The target is a bacterial four helix bundle protein: MADGNNIVKEKAEKFAIRIVKCSRFIRETKREYSLADQLLRCGTSIGANLYEAEFAQSKADFISKMSIALKEASETKYWLWLLHSTDILEDKIYYSMNTDLKNIISLLVSILRSLKGVDSKK

The starting design is a 70-residue minibinder: SFSDEQFEEFQKVLNDFVERVEKLKEEGASDEELDEFKENYVEEVKKNYPFSEEQIKIITEILQWLIEFV

In silico complex, binder last:
């Protein structure tokens, strides 16, 4: 039983690498430490929770881990917006990272909705 | 990599797949039978939806993930 590739995990891994580099840039170039730490924590937590979801013991446990990943992604979206709105992140970097993040969020939302069921009895 | 309209179609695909896998598991389908179903289901998606090859790869990998946890 080899773990196969998972595109959602792969996207979250690539995003996490970008988050680490972005956090370092903010700290070293903009001298903003607090917001950089917030971005780092939530942005890398997306992938961490997806890794935990691989070992979920039930459907409910899997939904829980995926929901946490989505929550962290939503928080990451807020910190990216704040860093951009305060001119710490330039347009090019912000829009690029926000696009990657929106893609991950959309996939997570779709997966969770399928597992929770859209109420459409009959 | 999906448009808003394509996400709606993607959601329909995931919902339908989960329902059918749940039924197959309830009926006692083996891991091999579920994998064969998934492969046939992906071909059905290719036929009925205008997803690109990259999008089909994404869908396939997500369906494989869902099989484990449905």
């Amino acid at each position: 039983m080899a773990d196969g590739n998972n595109i959602v995990k792969e996207k979250a891994e690539k995003f996490a690498i970008r988050i680490v580099k972005c956090s370092r840039f903010i700290r070293e170039t903009k001298r903003e430490y607090s917001l950089a730490d917030q971005l780092l924590r939530c942005g890398t937590s997306i992938g961490a929770n997806l890794y935990e979801a691989e070992f979920a013991q039930s459907k409910a446990d899997f939904i829980s881990k995926m929901s946490i990943a989505l929550k962290e992604a939503s928080e990451t979206k807020y910190w990216l917006w704040l860093l951009h709105s305060t001119d710490i992140l330039e347009d090019k970097i912000y829009y690029s990272m926000n696009t990657d993040l929106k893609n991950i969020i959309s996939l997570l939302v779709s997966i969770l909705r399928s597992l929770k069921g859209v109420d459409s009895k009959k | 990599s999906f448009s808003d309209e394509q996400f709606e179609e993607f959601q329909k695909v995931l919902n339908d797949f989960v329902e059918r896998v749940e039924k197959l598991k309830e009926e006692g389908a083996s891991d091999e039978e579920l994998d064969e179903f998934k492969e046939n289901y992906v071909e059905e998606v290719k036929k009925n939806y205008p997803f690109s090859e990259e999008q089909i790869k994404i869908i396939t990998e997500i369906l494989q993930w869902l099989i484990e946890f449905v």

The site is mostly helical. Binder helix 1 lies along target S106 to S114, while helix 3 meets target N5 to V8, E54, A56 and the hydrophobic F62, M66, I111 and L115. Every structure and every verdict on binding here comes from computation, not measurement. Each step edits the parent sequence, the best design so far.

What does F7M+L14N do to the starting design?

Prediction: It is strongly disfavored by the calculation. Binder F7 rests on target S106 and L107, and binder L14 on target S110 and I111. The edited binder cannot be placed reliably, so lost hydrophobic packing is only an inference.

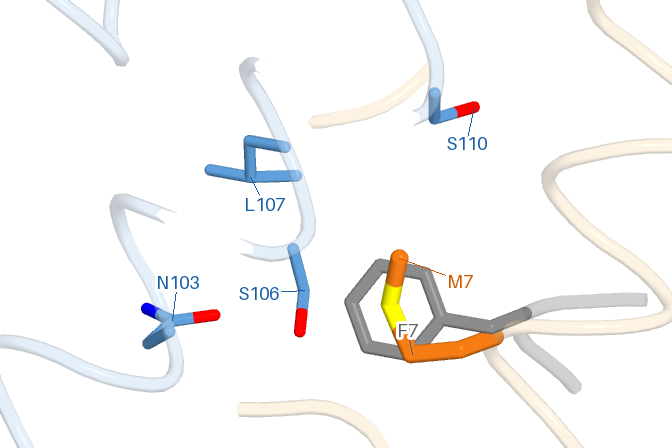
F7M near target S106, L107 and S110, with the old side chain gray, the new one orange and target residues blue. Dashes in these pictures mark polar contacts in a single prediction; the text follows the consensus of the predictions, so the two can differ.

How does W65Y+F69A fare on helix 3?

Prediction: It comes out far behind. Binder W65 spans target N6, V8, F62, M66 and I111, while binder F69 covers target E54, A56 and F62. No dependable model of the complex emerges, but smaller side chains plausibly leave this broad surface underfilled.

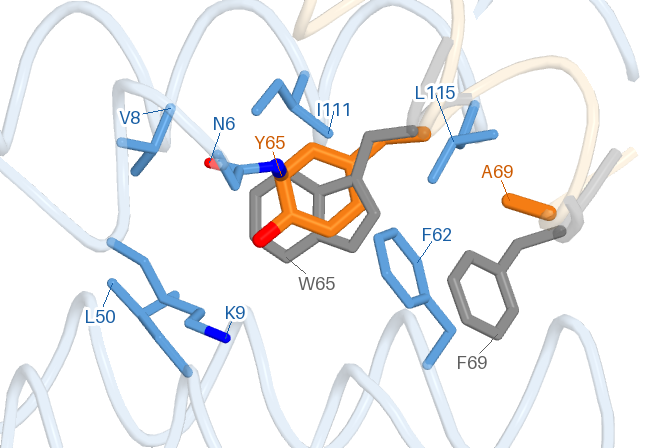
W65Y+F69A near target V8, F62, I111 and L115.

What if N15D+F69R brings in charges?

Prediction: The calculation disfavors it. Binder position 15, previously peripheral, now hydrogen-bonds to target S114. Binder R69 keeps target F62, forms a salt bridge with target E54 and bonds to the nearby backbone, but leaves target A56. Binder E61 also ends up near the like-charged target E10. The polar gains may not repay that repulsion and the lost ring.

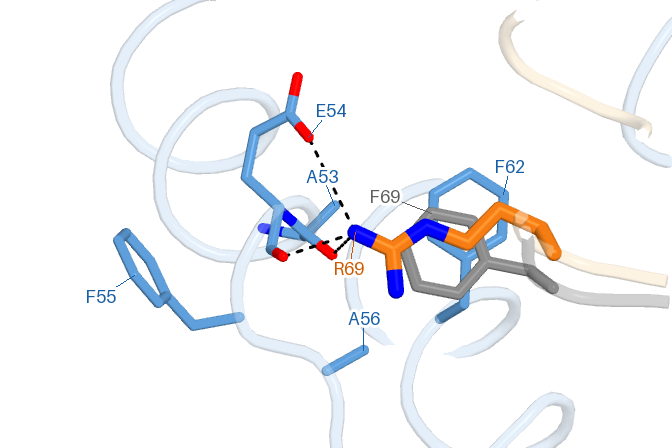
F69R beside target A53, E54, A56 and F62.

Where does Q11D+W65M land?

Prediction: Far behind the parent sequence. Binder D11 trades glutamine's packing on target S110 and R113 for a salt bridge to the latter, still hydrogen-bonding to the former. Binder M65 keeps target F62 and I111 but loses V8 and M66, suggesting that a slim chain cannot cover what an indole does. The salt bridge from binder E22 to target K59 also disappears.

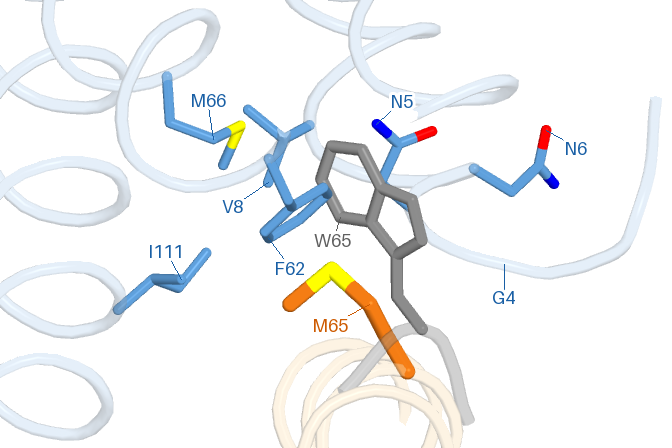
W65M among target V8, F62, M66 and I111.

What follows from I58T+I67K?

Prediction: This step comes out far ahead and becomes the parent sequence. Binder T58 touches target I7 as isoleucine did, and position 67 has no lasting target contact either way. Elsewhere, binder F2 takes over target L107 from binder F7, which gains target S110, and binder E61 adds a backbone hydrogen bond to target N6. The binder may be seated differently, but the edited residues' own contacts do not explain the gain.

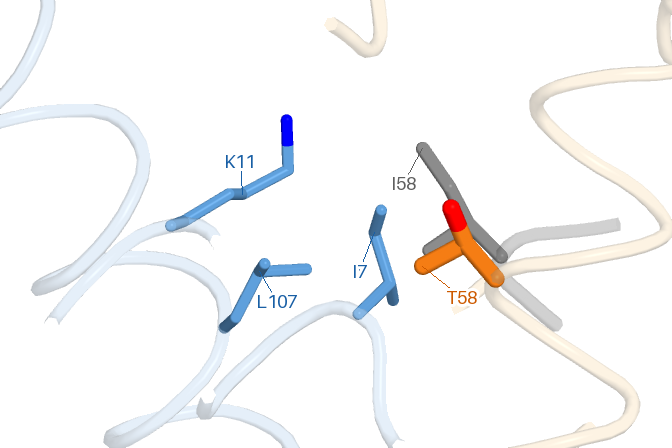
I58T beside target I7, K11 and L107.

How does this parent sequence respond to L14N+N15D?

Prediction: The pair is heavily disfavored. Binder N14 and D15 hydrogen-bond to target S110 and S114, respectively, but leucine's packing on target S110 and I111 is gone, and binder W65 and F69 leave target E54. Polar groups must shed water to pair up, so the new bonds may return little.

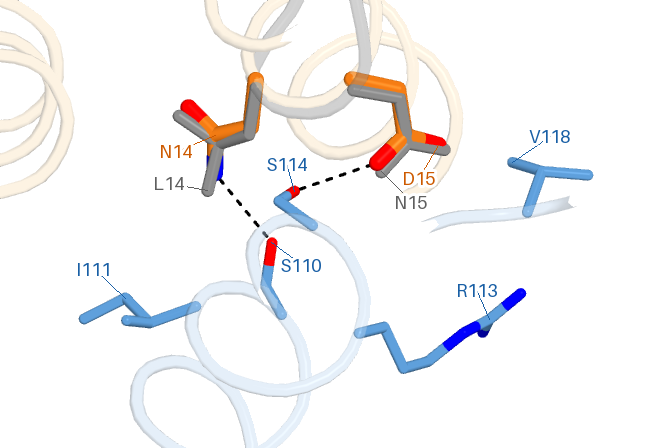
L14N+N15D facing target S110, I111 and S114.

And E22K+W65Y?

Prediction: It falls far behind. The edits remove the acid paired with target K59 and shrink the ring lying against target V8, F62 and M66. The new arrangement is too uncertain to show which matters.

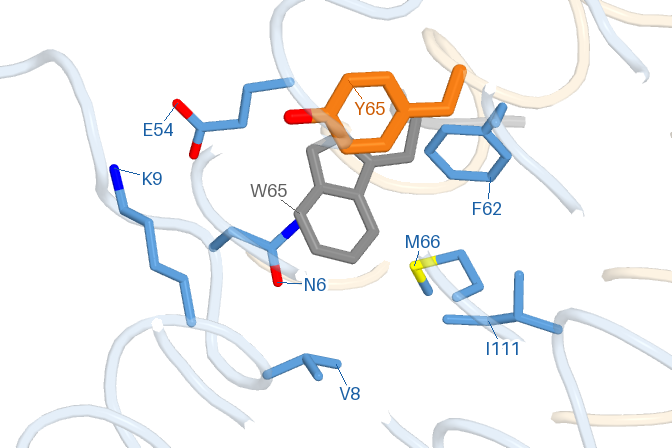
W65Y among target V8, E54, F62 and M66.

What about a different pairing, E22K+E61S?

Prediction: The calculation favors it, and both edits enter the parent sequence. Binder position 22 exchanges its salt bridge to target K59 for packing on target V118. Binder S61 keeps the backbone hydrogen bonds with target N6 and I7 and adds packing on the latter, while binder W65 gains a hydrogen bond to target E54. Small serine may fit that segment better, though neither edit is isolated. Since K22 is tolerated here, W65Y looks the likelier problem in the previous step.

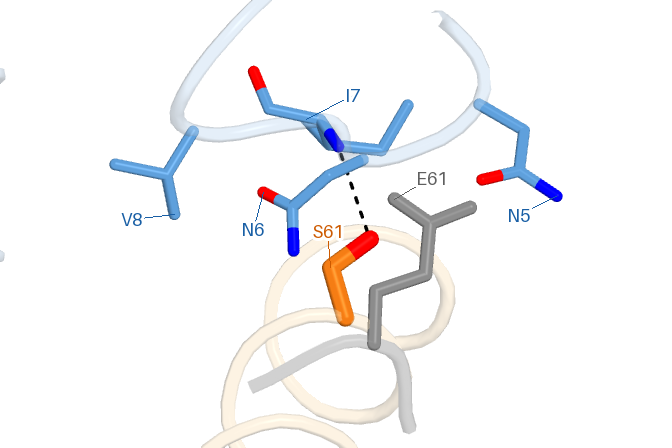
E61S against target N5, N6, I7 and V8.

What comes of E19D+F69I?

Prediction: It comes out behind. Binder position 19 loses a glancing contact with target V118. Binder I69 keeps target F62 but swaps E54 and A56 for K59 and L115, and binder W65 loses its bond to target E54. Hydrophobicity alone may not replace a flat ring here.

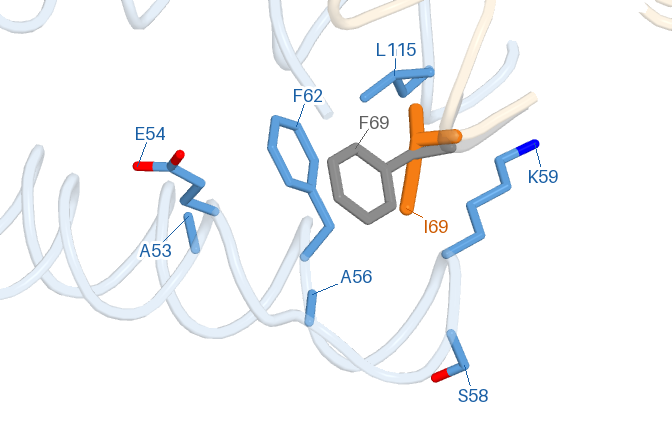
F69I near target E54, A56, K59, F62 and L115.

What happens with two valines, F10V+L66V?

Prediction: The result is about level, and the parent sequence stays. Binder V10 loses phenylalanine's contact with target L107 and only grazes S110, whereas binder V66 keeps target L115 and adds I111. Loss and gain may cancel, or both positions may be forgiving.

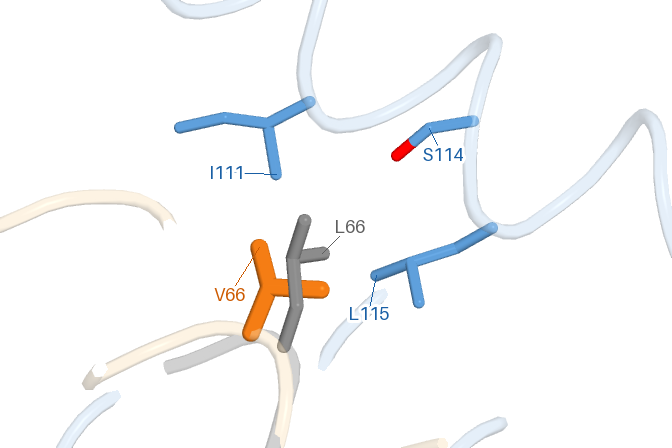
L66V beside target I111, S114 and L115.

How does L14N+W65V compare?

Prediction: The calculation strongly disfavors it. Binder N14 again replaces packing on target S110 with a hydrogen bond. Of tryptophan's wide footprint, binder V65 retains only target F62. New hydrogen bonds from binder Q11 and N15 to target S114 apparently cannot compensate.

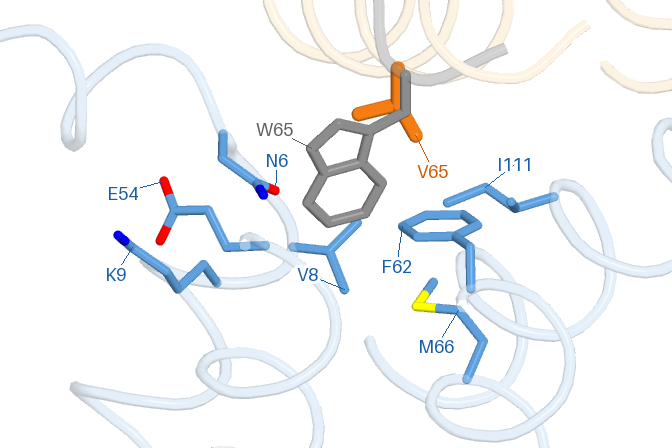
W65V among target V8, E54, F62, M66 and I111.

What is the effect of Q11P+W65Y?

Prediction: This step trails by a wide margin, with no trustworthy bound structure. Binder Q11 hydrogen-bonds to target S110 and leans on R113; proline cannot donate such bonds and may distort helix 1. Tyrosine probably also covers less than binder W65, so either edit could be responsible.

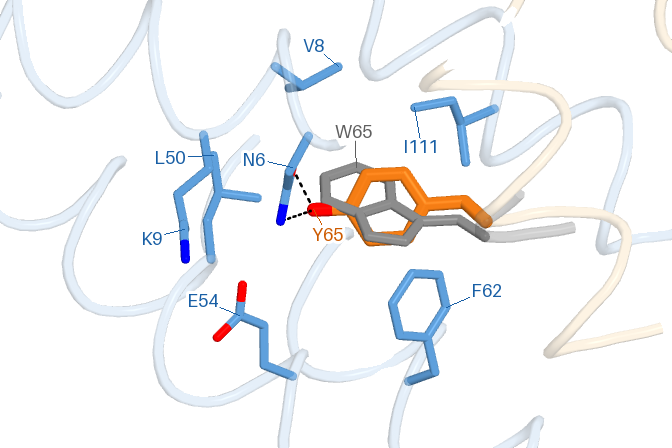
W65Y near target V8, L50, E54 and F62.

What if K22M+T58I restores the original isoleucine?

Prediction: It is neither favored nor disfavored, so the parent sequence stands. Binder M22 gives up target V118 and just brushes K59. Binder T58 by now rests on target L107, and isoleucine adds target I7 and K11. Unless the edits offset each other, threonine itself may matter little to the earlier gain.

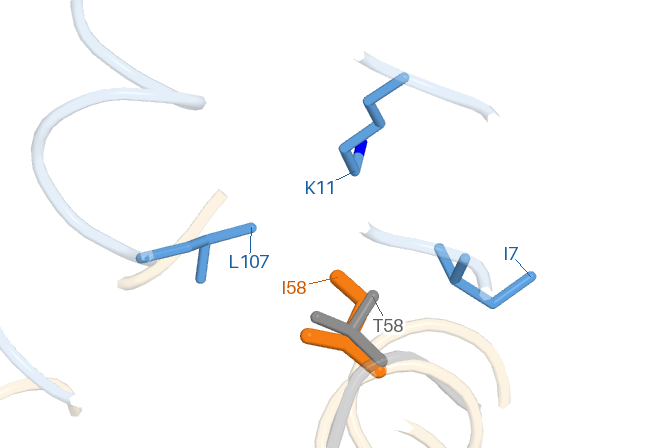
T58I beside target I7, K11 and L107.

How about E19Y+F69L?

Prediction: It is sharply disfavored. Binder Y19 loses glutamate's faint touch on target V118. Binder L69 holds target F62 and gains L115 but abandons E54 and A56, while binder W65 loses packing on target E54 and M66. As with isoleucine, this suggests that binder F69 helps seat the tryptophan.

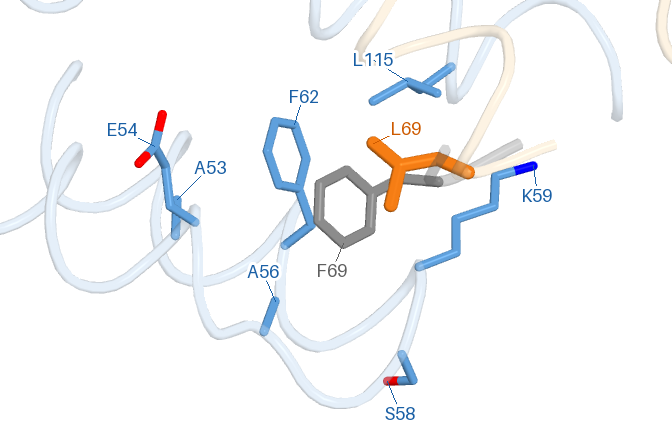
F69L near target E54, A56, F62 and L115.

Where does E19F+S61H leave the design?

Prediction: Behind the parent sequence. Binder H61 reproduces serine's contacts with target N6 and I7, and binder F19 finds no steady partner where glutamate skimmed target V118. The contacts do not explain the drop, though an exposed phenyl ring could be costly.

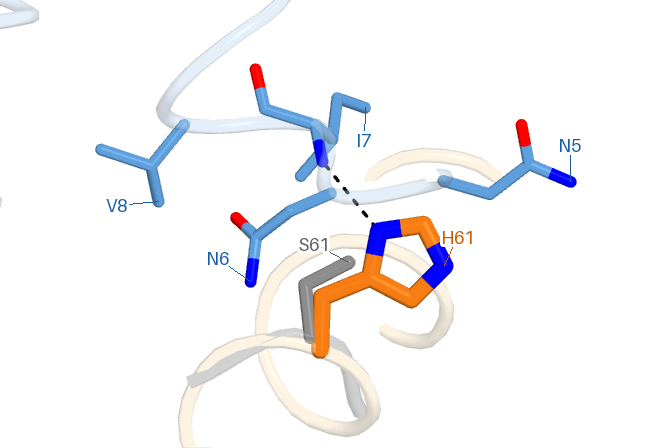
S61H against target N5, N6, I7 and V8.

What does L14F+N15S bring?

Prediction: It comes out far behind. Binder F14 meets target S110 as leucine did, and position 15 remains marginal. However, binder S1, F2 and F10 lose target N103, L107 and S110, respectively, so the bulkier ring may lever helix 1 away.

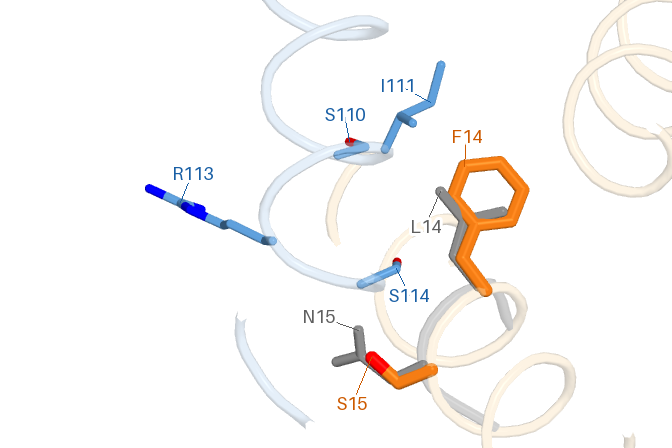
L14F+N15S facing target S110, I111, R113 and S114.

The best design overall carries E22K+I58T+E61S+I67K and comes out far ahead of the start in the prediction, with a confidently modelled interface: SFSDEQFEEFQKVLNDFVERVKKLKEEGASDEELDEFKENYVEEVKKNYPFSEEQIKTITSILQWLKEFV

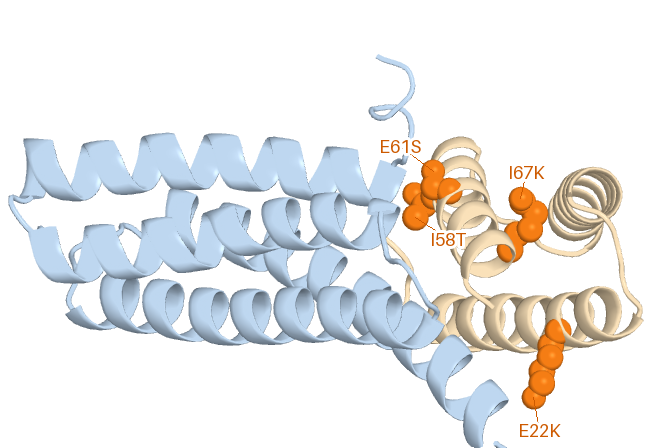
The final complex, with the target pale blue, the binder pale orange and side chains that differ from the start as orange spheres.

The predictions favor an aromatic pair on binder helix 3: W65 across target V8, E54, F62, M66 and I111, and F69 over target E54, A56 and F62. Aliphatic binder residues at 62 and 66 cover target I111 and L115, and a small polar residue at 61 suits the backbone of target N6 and I7. On helix 1, they favor binder Q11 and a medium-sized hydrophobic L14 against target S110. Binder positions 10, 22, 58 and 66 appear more adaptable, and K67 accompanies a large gain without steadily touching the target.

Because edits come in pairs, each preference is an inference. The predictions argue against shrinking binder W65, replacing F69, making position 14 polar or bulkier, putting proline at 11 or aromatics at 19, and giving up broad packing for extra hydrogen bonds or salt bridges.